# Side Chain by Side Chain: A Minibinder for UPF0235 Protein DPC56_07235

The target, UPF0235 protein DPC56_07235 from Methanobacteriales: MGIREDSDGVLVDIEVSVGSSKFEIGDYNPWRERLEVKVKSPPSKGKANKELIKEFSNIFEKEVKIIHGIKSPYKTLRIKKINKSDFIKKLKLEKVIKRGSA

The starting design, an 88-residue minibinder: MKLRDLSENEAEELLLLFEFLEFDLGKEGMSDEEIEEFLKGFAEEFMENYPKVIMEYFENRDDVKIIDKFQDLIQEEGKEYYKRKYGQ

The predicted pose of the binder on its target:
Amino acid sequence: MGIREDSDGVLVDIEVSVGSSKFEIGDYNPWRERLEVKVKSPPSKGKANKELIKEFSNIFEKEVKIIHGIKSPYKTLRIKKINKSDFIKKLKLEKVIKRGSA
Amino acid sequence: MKLRDLSENEAEELLLLFEFLEFDLGKEGMSDEEIEEFLKGFAEEFMENYPKVIMEYFENRDDVKIIDKFQDLIQEEGKEYYKRKYGQ
């Protein structure tokens, strides 16, 4: 499952597309089990990472870390001090998750 | 510990983790050149002081708790290094 929680918050698996015209958190892909994310940054590894931390921190108003995939478009983010239900509601993923969760 | 004690992939990964400090350093008004110099000095000191912790990180990349602790340590030590260099 690409969205899960533990005692420290939510872990979300994402797939990053660089060079977009705007930052955008897209839909959860239940086949790939990853949240699709578009960033404005060019294909420079450090720049995409900084944009992800900034934008997710602003959206959730929580500390955000990249736990896995520092050098890969396939990353895992930690968002501290939230639960899975609130994460799903904030990003309006209820329908996508229910459709793919069978 | 020195960067040359790590594989190229390990060294690159570690340096990318130190780059997470750039968000806070930019808020302090540092230029790109100042940030680069800061990160080089910080990396050298951190690797000298925490070689066992670094190796534990690379040996346990699938352990979220170890990864979280490691990144927290980088942030804590980065703040202390900044205070020593600029805060006095």
């Amino acid at each position: 499952m690409g969205i899960r929680e533990d005692s420290d918050g939510v872990l979300v698996d994402i797939e990053v597309s660089v060079g977009s015209s705007k930052f955008e958190i897209g839909d959860y892909n239940p086949w790939r089990e990853r949240l699709e994310v578009k960033v404005k940054s060019p294909p420079s590894k450090g720049k995409a990472n900084k944009e992800l931390i900034k934008e997710f921190s602003n959206i959730f108003e929580k500390e955000v870390k990249i736990i896995h995939g520092i050098k890969s478009p396939y990353k895992t983010l930690r968002i501290k001090k939230i639960n899975k239900s609130d994460f799903i509601k904030k990003l309006k993923l209820e329908k996508v998750i229910k459709r793919g969760s069978a | 510990m020195k960067l040359r004690d790590l594989s190229e992939n390990e060294a690159e990964e570690l340096l990318l983790l130190f780059e997470f400090l750039e968000f806070d350093l930019g808020k302090e008004g540092m230029s790109d050149e100042e940030i680069e110099e800061f990160l080089k000095g910080f990396a050298e000191e951190f690797m000298e002081n925490y070689p066992k912790v670094i190796m534990e990180y690379f040996e346990n990349r699938d352990d979220v708790k170890i990864i979280d602790k490691f990144q927290d340590l980088i942030q804590e030590e980065g703040k202390e290094y900044y205070k020593r260099k600029y805060g006095q």

The site on the target spans helical residues (Lys45, Gly46, Asn49, Lys50, Ile53), strand residues (Lys65, Ile66, Ile67, His68, Arg78, Lys80) and loop residues (Glu63, Ile70, Lys71). The binder's helix 1 lies along the helical part and Ile70 and Lys71, while its helix 4 faces the strands. Every structure and outcome here is computed, and none is measured.

## Lys65Thr

What happens when the binder's Lys65, in helix 4, becomes threonine?

Prediction: The modelled interaction gets stronger, and Thr65 is carried forward. Neither residue keeps steady contact with the target, so the effect is presumably indirect. Elsewhere, binder Glu13 settles against target Ile70, and binder Asp72 loses its salt bridge to target Lys80.

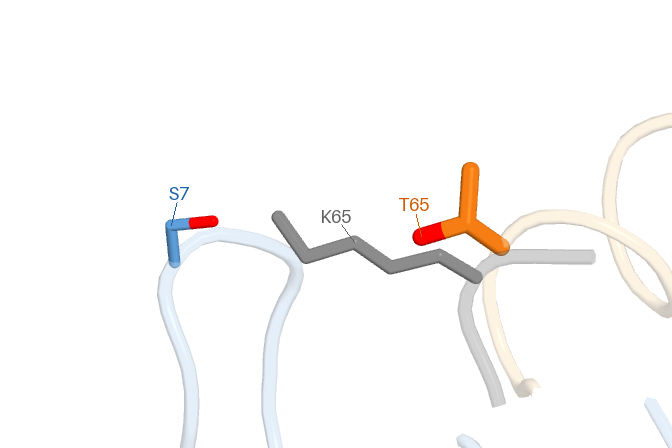
Lys65Thr with target Ser7, showing the old side chain in gray, the new one in orange and the target in blue. Here and below, any dashes link polar atoms that lie close in one sampled model; the text counts only contacts that most of the models share.

## Glu19Tyr/Asp68Gln

Can two binder acids, Glu19 in helix 1 and Asp68 in helix 4, become tyrosine and glutamine?

Prediction: The pair is expected to reduce affinity greatly and is set aside. Glu19 only grazed the target, whereas Asp68 formed salt bridges with target Lys65 and Arg78. Losing that charge is a plausible cause, but the candidate has no reliable pose to inspect.

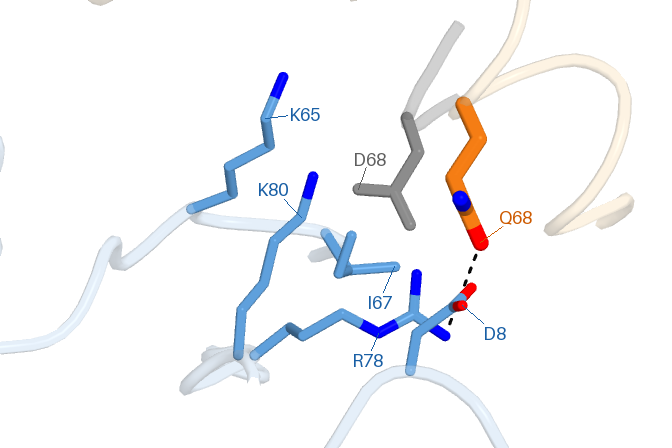
Asp68Gln with target Asp8, Lys65, Ile67, Arg78 and Lys80.

## Glu13Val/Gln71Leu

What if the binder trades polar for hydrophobic twice, with valine at 13 and leucine at 71?

Prediction: Binding is predicted to weaken sharply, so neither stays. Glu13 rested against target Ile70, and Gln71 hydrogen-bonded to the backbone of target Ile66. A leucine side chain cannot make that bond, though without a trustworthy pose the cause remains open.

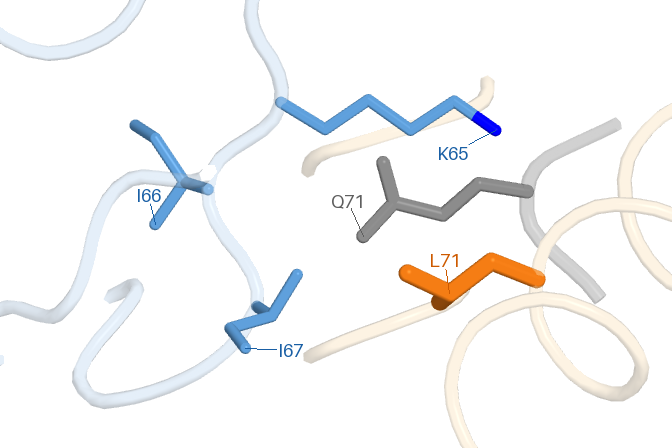
Gln71Leu with target Lys65, Ile66 and Ile67.

## Asn9Asp/Phe20Leu

How does helix 1 fare with aspartate at 9 and leucine at 20?

Prediction: This candidate is predicted to improve binding and becomes the best design so far. Asp9 keeps the backbone hydrogen bond to target Lys71 and exchanges asparagine's other hydrogen bond for a salt bridge. Leu20 still meets target Asn49 and Ile53 but gives up Ile70, and binder Glu22 gains packing against target Lys50. Charge pairing, a better fit or both may contribute.

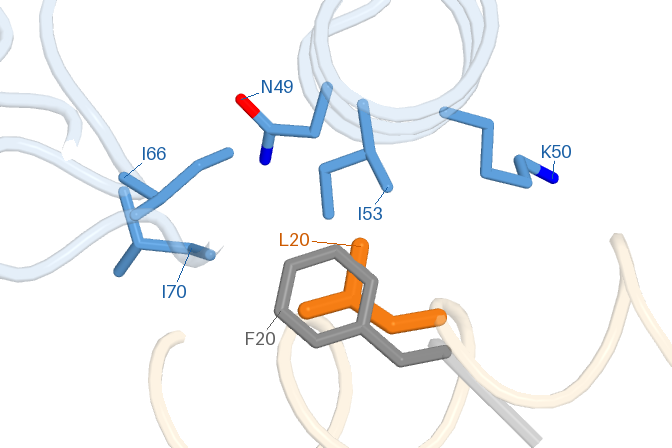
Phe20Leu with target Asn49, Lys50, Ile53, Ile66 and Ile70.

## Asp9Glu/Leu16Thr

What follows if that aspartate lengthens to glutamate while binder Leu16 becomes threonine?

Prediction: The modelled interaction gets weaker, and both are dropped. Glu9 only brushes target Lys71. Leucine spanned target Lys45, Ile70 and Lys71, but the shorter threonine reaches just Ile70. Both mutations thus appear to loosen the hold on the same lysine.

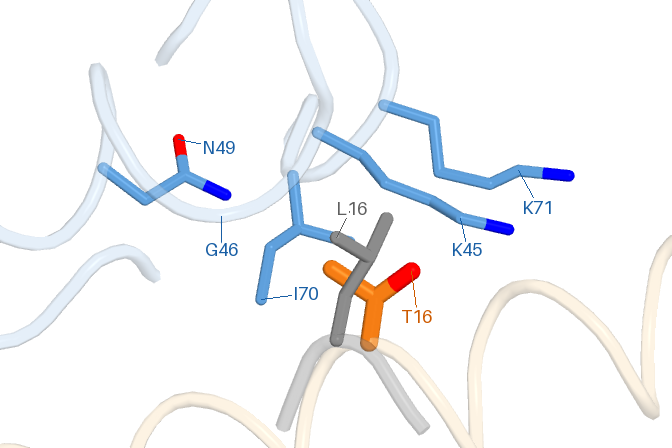
Leu16Thr with target Lys45, Ile70 and Lys71.

## Leu17Ala

Does alanine serve in place of Leu17 in helix 1?

Prediction: It is expected to hurt binding badly, so leucine stays. Leu17 lay against target Ile70, which alanine scarcely reaches, and binder Leu20 loses target Ile53. Because this mutation comes alone, it suggests that leucine's bulk helps seat the helix.

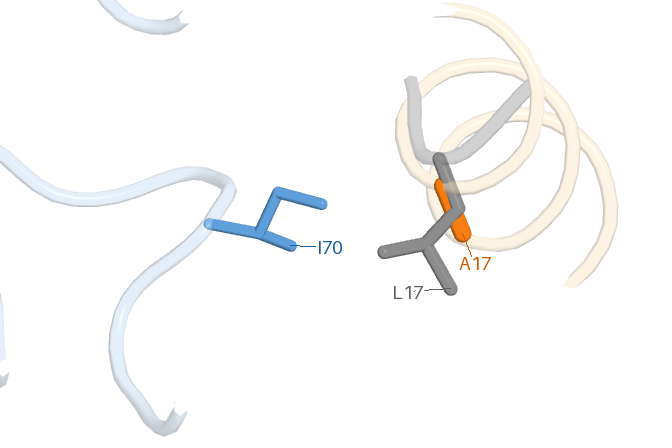
Leu17Ala with target Ile70.

## Phe23Gln/Asp72Tyr

What comes of glutamine at 23 in helix 1 together with tyrosine at 72 in helix 4?

Prediction: The pair is predicted to impair binding severely and is not kept. Phe23 leaned on target Lys54; glutamine instead contacts target Lys50 and hydrogen-bonds to its backbone. Tyr72 forfeits aspartate's salt bridge to target Lys65, and binder Asp68 loses its own. The new hydrogen bond may be too little compensation.

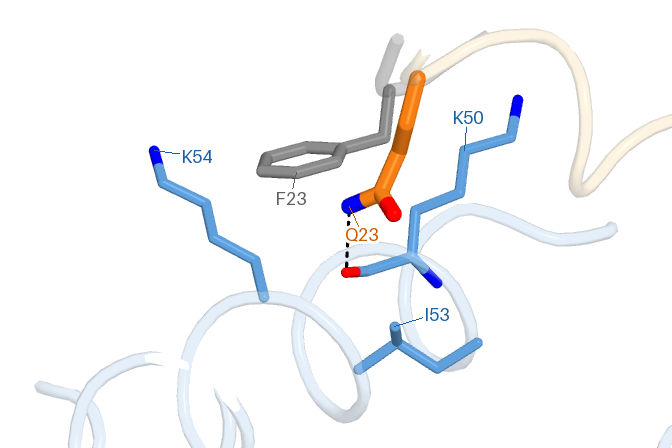
Phe23Gln with target Lys50, Ile53 and Lys54.

## Leu16Asp/Asp62Asn

Suppose binder Leu16 becomes aspartate and Asp62, in a loop, becomes asparagine. What changes?

Prediction: Expected affinity falls steeply, and the candidate is discarded. Position 62 hardly meets target His68 either way. Asp16 keeps target Ile70 but loses Lys45 and Lys71, and binder Asp9 loses its salt bridge. Lysines have long hydrocarbon stems, which probably suit leucine here better than a short acid.

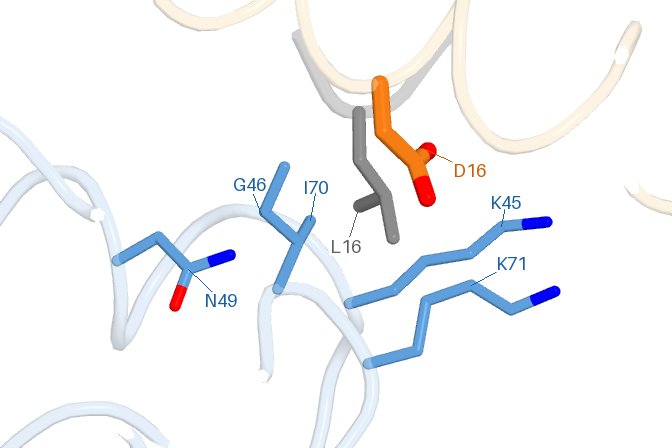
Leu16Asp with target Lys45, Ile70 and Lys71.

## Leu16Met/Glu22Lys

How about methionine at 16 and lysine at 22, both in helix 1?

Prediction: The modelled interaction gets much weaker, so neither is adopted. Met16 retains target Ile70 and Lys71 but not Lys45. Lys22 puts a positive charge beside target Lys50, where glutamate made a salt bridge. Repulsion is a likely contributor, though its share cannot be separated from methionine's.

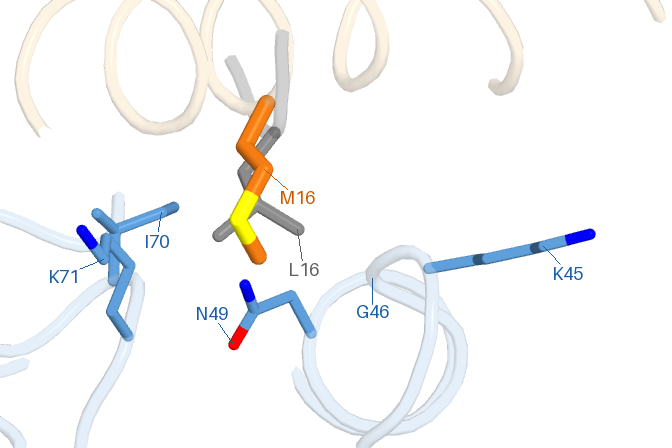
Leu16Met with target Lys45, Ile70 and Lys71.

## Asp68Tyr

What does tyrosine do in place of Asp68 in helix 4?

Prediction: It is predicted to weaken binding greatly and is left behind. In the best design so far, Asp68 pairs with target Lys65, Arg78 and Lys80. Tyrosine hydrogen-bonds to target Asp6 and Arg78 and lies against target Ile67 and Arg78, but makes no salt bridge. This basic cluster seems to value negative charge above added surface.

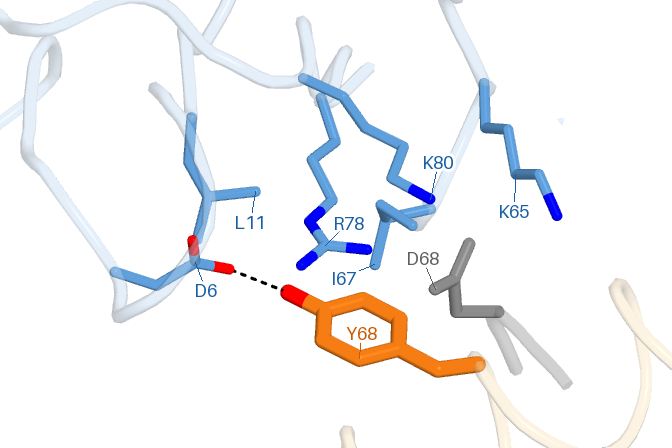
Asp68Tyr with target Asp6, Lys65, Ile67, Arg78 and Lys80.

## Leu17Phe

Does phenylalanine serve in place of binder Leu17?

Prediction: The mutation is expected to reduce affinity, and leucine remains. The ring still contacts target Ile70, but binder Leu20 loses target Ile53 and binder Asp68 loses its bridge to target Lys80. Read alongside alanine, this suggests a preferred size, with extra bulk costing less than too little.

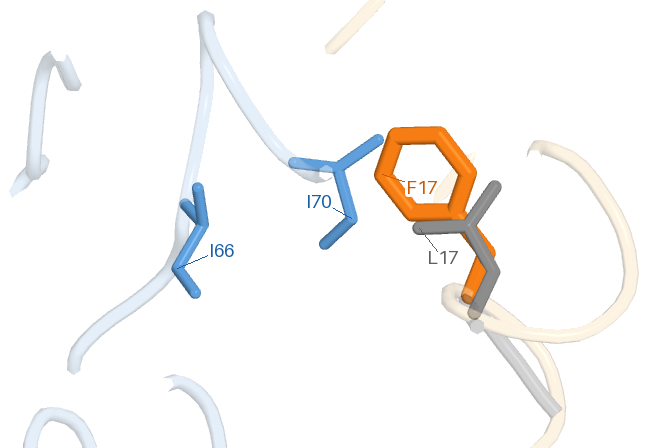
Leu17Phe with target Ile66 and Ile70.

## Leu17Gly/Phe23Arg

What if helix 1 takes glycine at 17 and arginine at 23?

Prediction: Together they are predicted to impair binding heavily, and both are rejected. Leu17 and Phe23 touched target Ile70 and Lys54, respectively; the new contacts cannot be placed reliably. Glycine has no side chain and tends to destabilize helices, which may matter here, as may arginine's charge near the target's lysines.

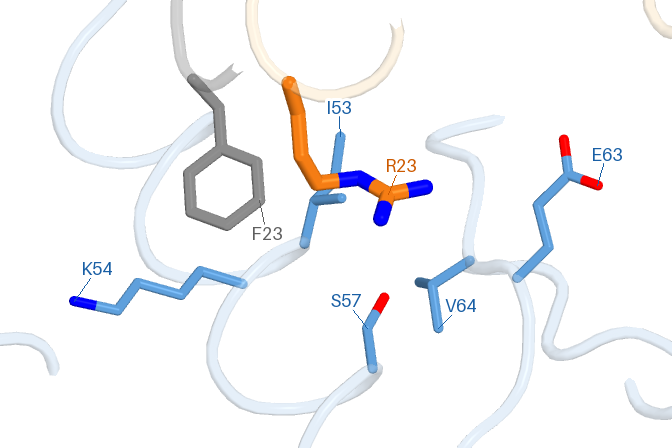
Phe23Arg with target Ile53, Lys54, Ser57, Glu63 and Val64.

## Glu13Ser/Asp72Leu

Can serine and leucine replace the binder's Glu13 and Asp72?

Prediction: The exchange is expected to hurt a great deal, so both acids stay. Glu13 lay along target Ile70 and Lys71, and Asp72 paired with target Lys65. No dependable pose emerges, leaving shorter reach and lost charge as possible explanations.

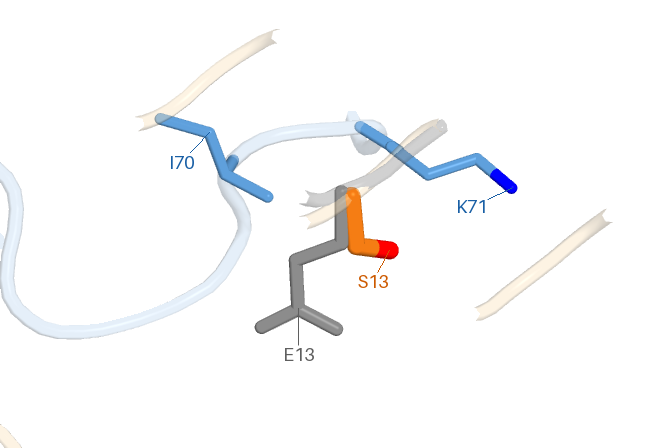
Glu13Ser with target Ile70 and Lys71.

## Glu12Leu/Leu20Gly

How does helix 1 fare with leucine at 12 and glycine at 20?

Prediction: Modelled binding becomes far weaker, and the pair goes no further. Glu12 made a salt bridge with target Lys45, and Leu20 covered target Asn49 and Ile53. Neither replacement has the chemistry for those roles, which may explain the result, although the new arrangement is uncertain.

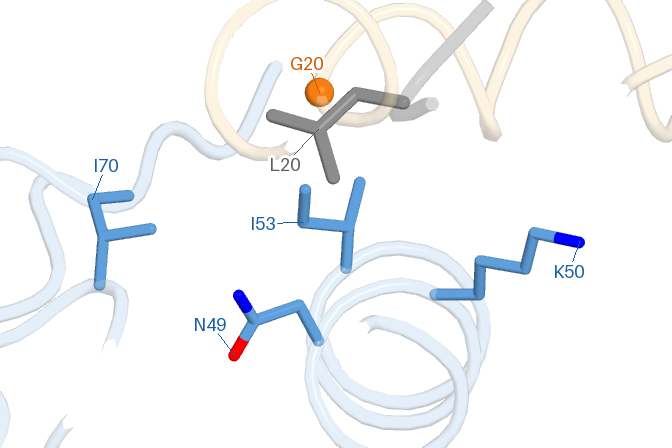
Leu20Gly with target Asn49, Lys50, Ile53 and Ile70.

## Arg61Leu/Gln71Trp

What happens with leucine at binder loop position 61 and tryptophan at 71 in helix 4?

Prediction: This candidate is predicted to weaken binding and is passed over. Position 61 keeps its backbone hydrogen bond to target His68. Trp71 touches target Lys65, as glutamine did, but loses the hydrogen bond to the backbone of target Ile66. That loss may contribute, along with binder Leu20 leaving target Ile53 and binder Asp68 losing its bridge to target Lys80.

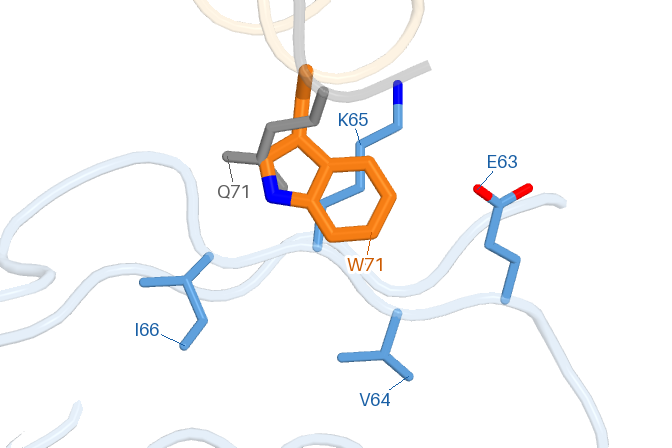
Gln71Trp with target Glu63, Val64, Lys65 and Ile66.

## Phe23Ile/Asp68Glu

What comes of isoleucine at 23 in helix 1 together with glutamate at 68 in helix 4?

Prediction: The pair is expected to enhance affinity greatly and gives the new best design so far. Phe23 contacted target Lys54, whereas Ile23 sits against target Lys50 and Ile53. Glu68 gives up the salt bridge and backbone hydrogen bond to target Lys65, keeps the bridges to Arg78 and Lys80, and adds packing against target Ile67 and Arg78. The longer acid may combine charge with closer packing, and isoleucine may fit the target helix better, but neither is tested alone.

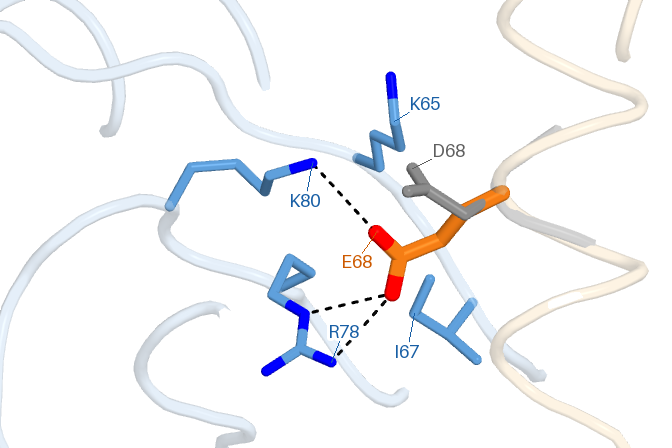
Asp68Glu with target Lys65, Ile67, Arg78 and Lys80.

## Leu17Asn/Leu20Ile

Can the binder's leucines at 17 and 20 become asparagine and isoleucine?

Prediction: The modelled interaction gets far weaker, so both leucines stay. Asn17 still touches target Ile70, but Ile20 has no lasting contact where leucine met target Asn49 and Ile53. Binder Arg61 and Glu68 also lose their links to target His68 and Lys80, respectively. A polar group against isoleucine and altered branching at 20 may together unseat the binder.

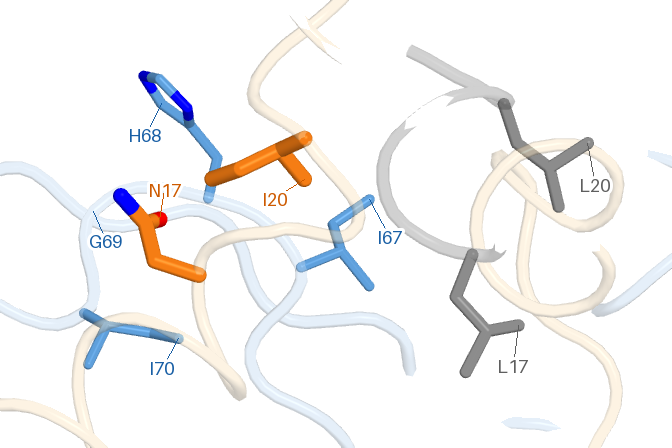
Leu17Asn/Leu20Ile with target Ile67, His68, Gly69 and Ile70, the old binder superimposed on the new pose.

## Glu13Tyr/Leu17Phe

What do two aromatic rings do in helix 1, tyrosine at 13 and phenylalanine at 17?

Prediction: They are expected to reduce affinity sharply and are not retained. Position 13 still meets target Ile70 and Lys71, and 17 still meets Ile70, so the local contacts do not explain the result. Farther away, binder Asp9 loses its backbone hydrogen bond to target Lys71, and binder Glu68 its bridge to target Lys80, perhaps because the rings shift the binder.

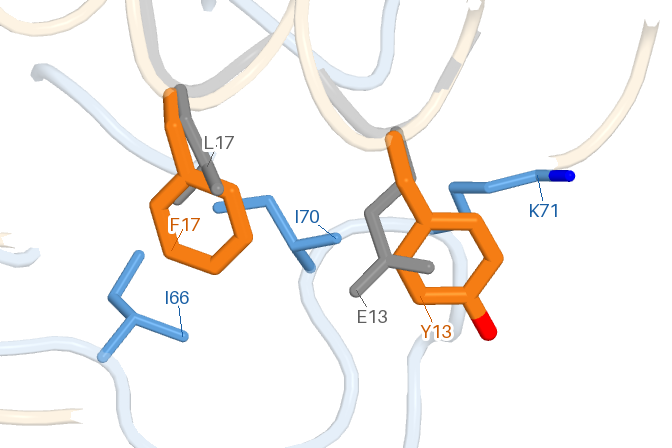
Glu13Tyr/Leu17Phe with target Ile66, Ile70 and Lys71.

## What the target wants from a binder

The best design overall carries Asn9Asp/Phe20Leu/Phe23Ile/Lys65Thr/Asp68Glu. It is predicted to bind far more strongly than the start, and its interface is modelled with confidence.

Its sequence: MKLRDLSEDEAEELLLLFELLEIDLGKEGMSDEEIEEFLKGFAEEFMENYPKVIMEYFENRDDVTIIEKFQDLIQEEGKEYYKRKYGQ

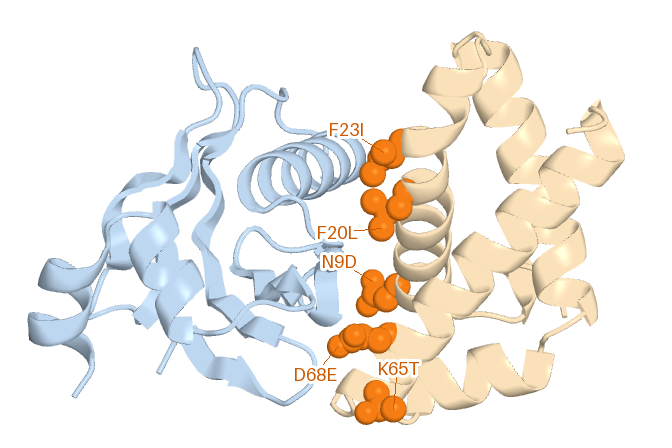
The whole final complex, with the target pale blue, the binder pale orange and the side chains that differ from the start as orange spheres.

Along helix 1, the predictions favor medium-sized aliphatic side chains: Leu16 and Leu17 around target Ile70, and Leu20 and Ile23 around target Ile53. The evidence is cleanest at 17, where leucine outperforms both alanine and phenylalanine. Acids border this strip, with Asp9, Glu12 and Glu22 pairing with target Lys71, Lys45 and Lys50, and Glu13 lying along the target's loop.

On helix 4, they favor an acid at 68 facing target Arg78 and Lys80, glutamate in the best design. Binder Val64 and Ile67 cover target Ile67, Gln71 bonds to the backbone of target Ile66, and Asp72 pairs with target Lys65. Threonine is preferred to lysine at binder position 65, despite making no steady contact.

The predictions argue against removing or reversing the interface's negative charges, placing small or polar residues in the aliphatic strip, and putting aromatic rings at 17 or 68. Much of this rests on paired mutations, so the overall pattern of a snug hydrophobic strip bordered by acids is better supported than any one residue's share in it.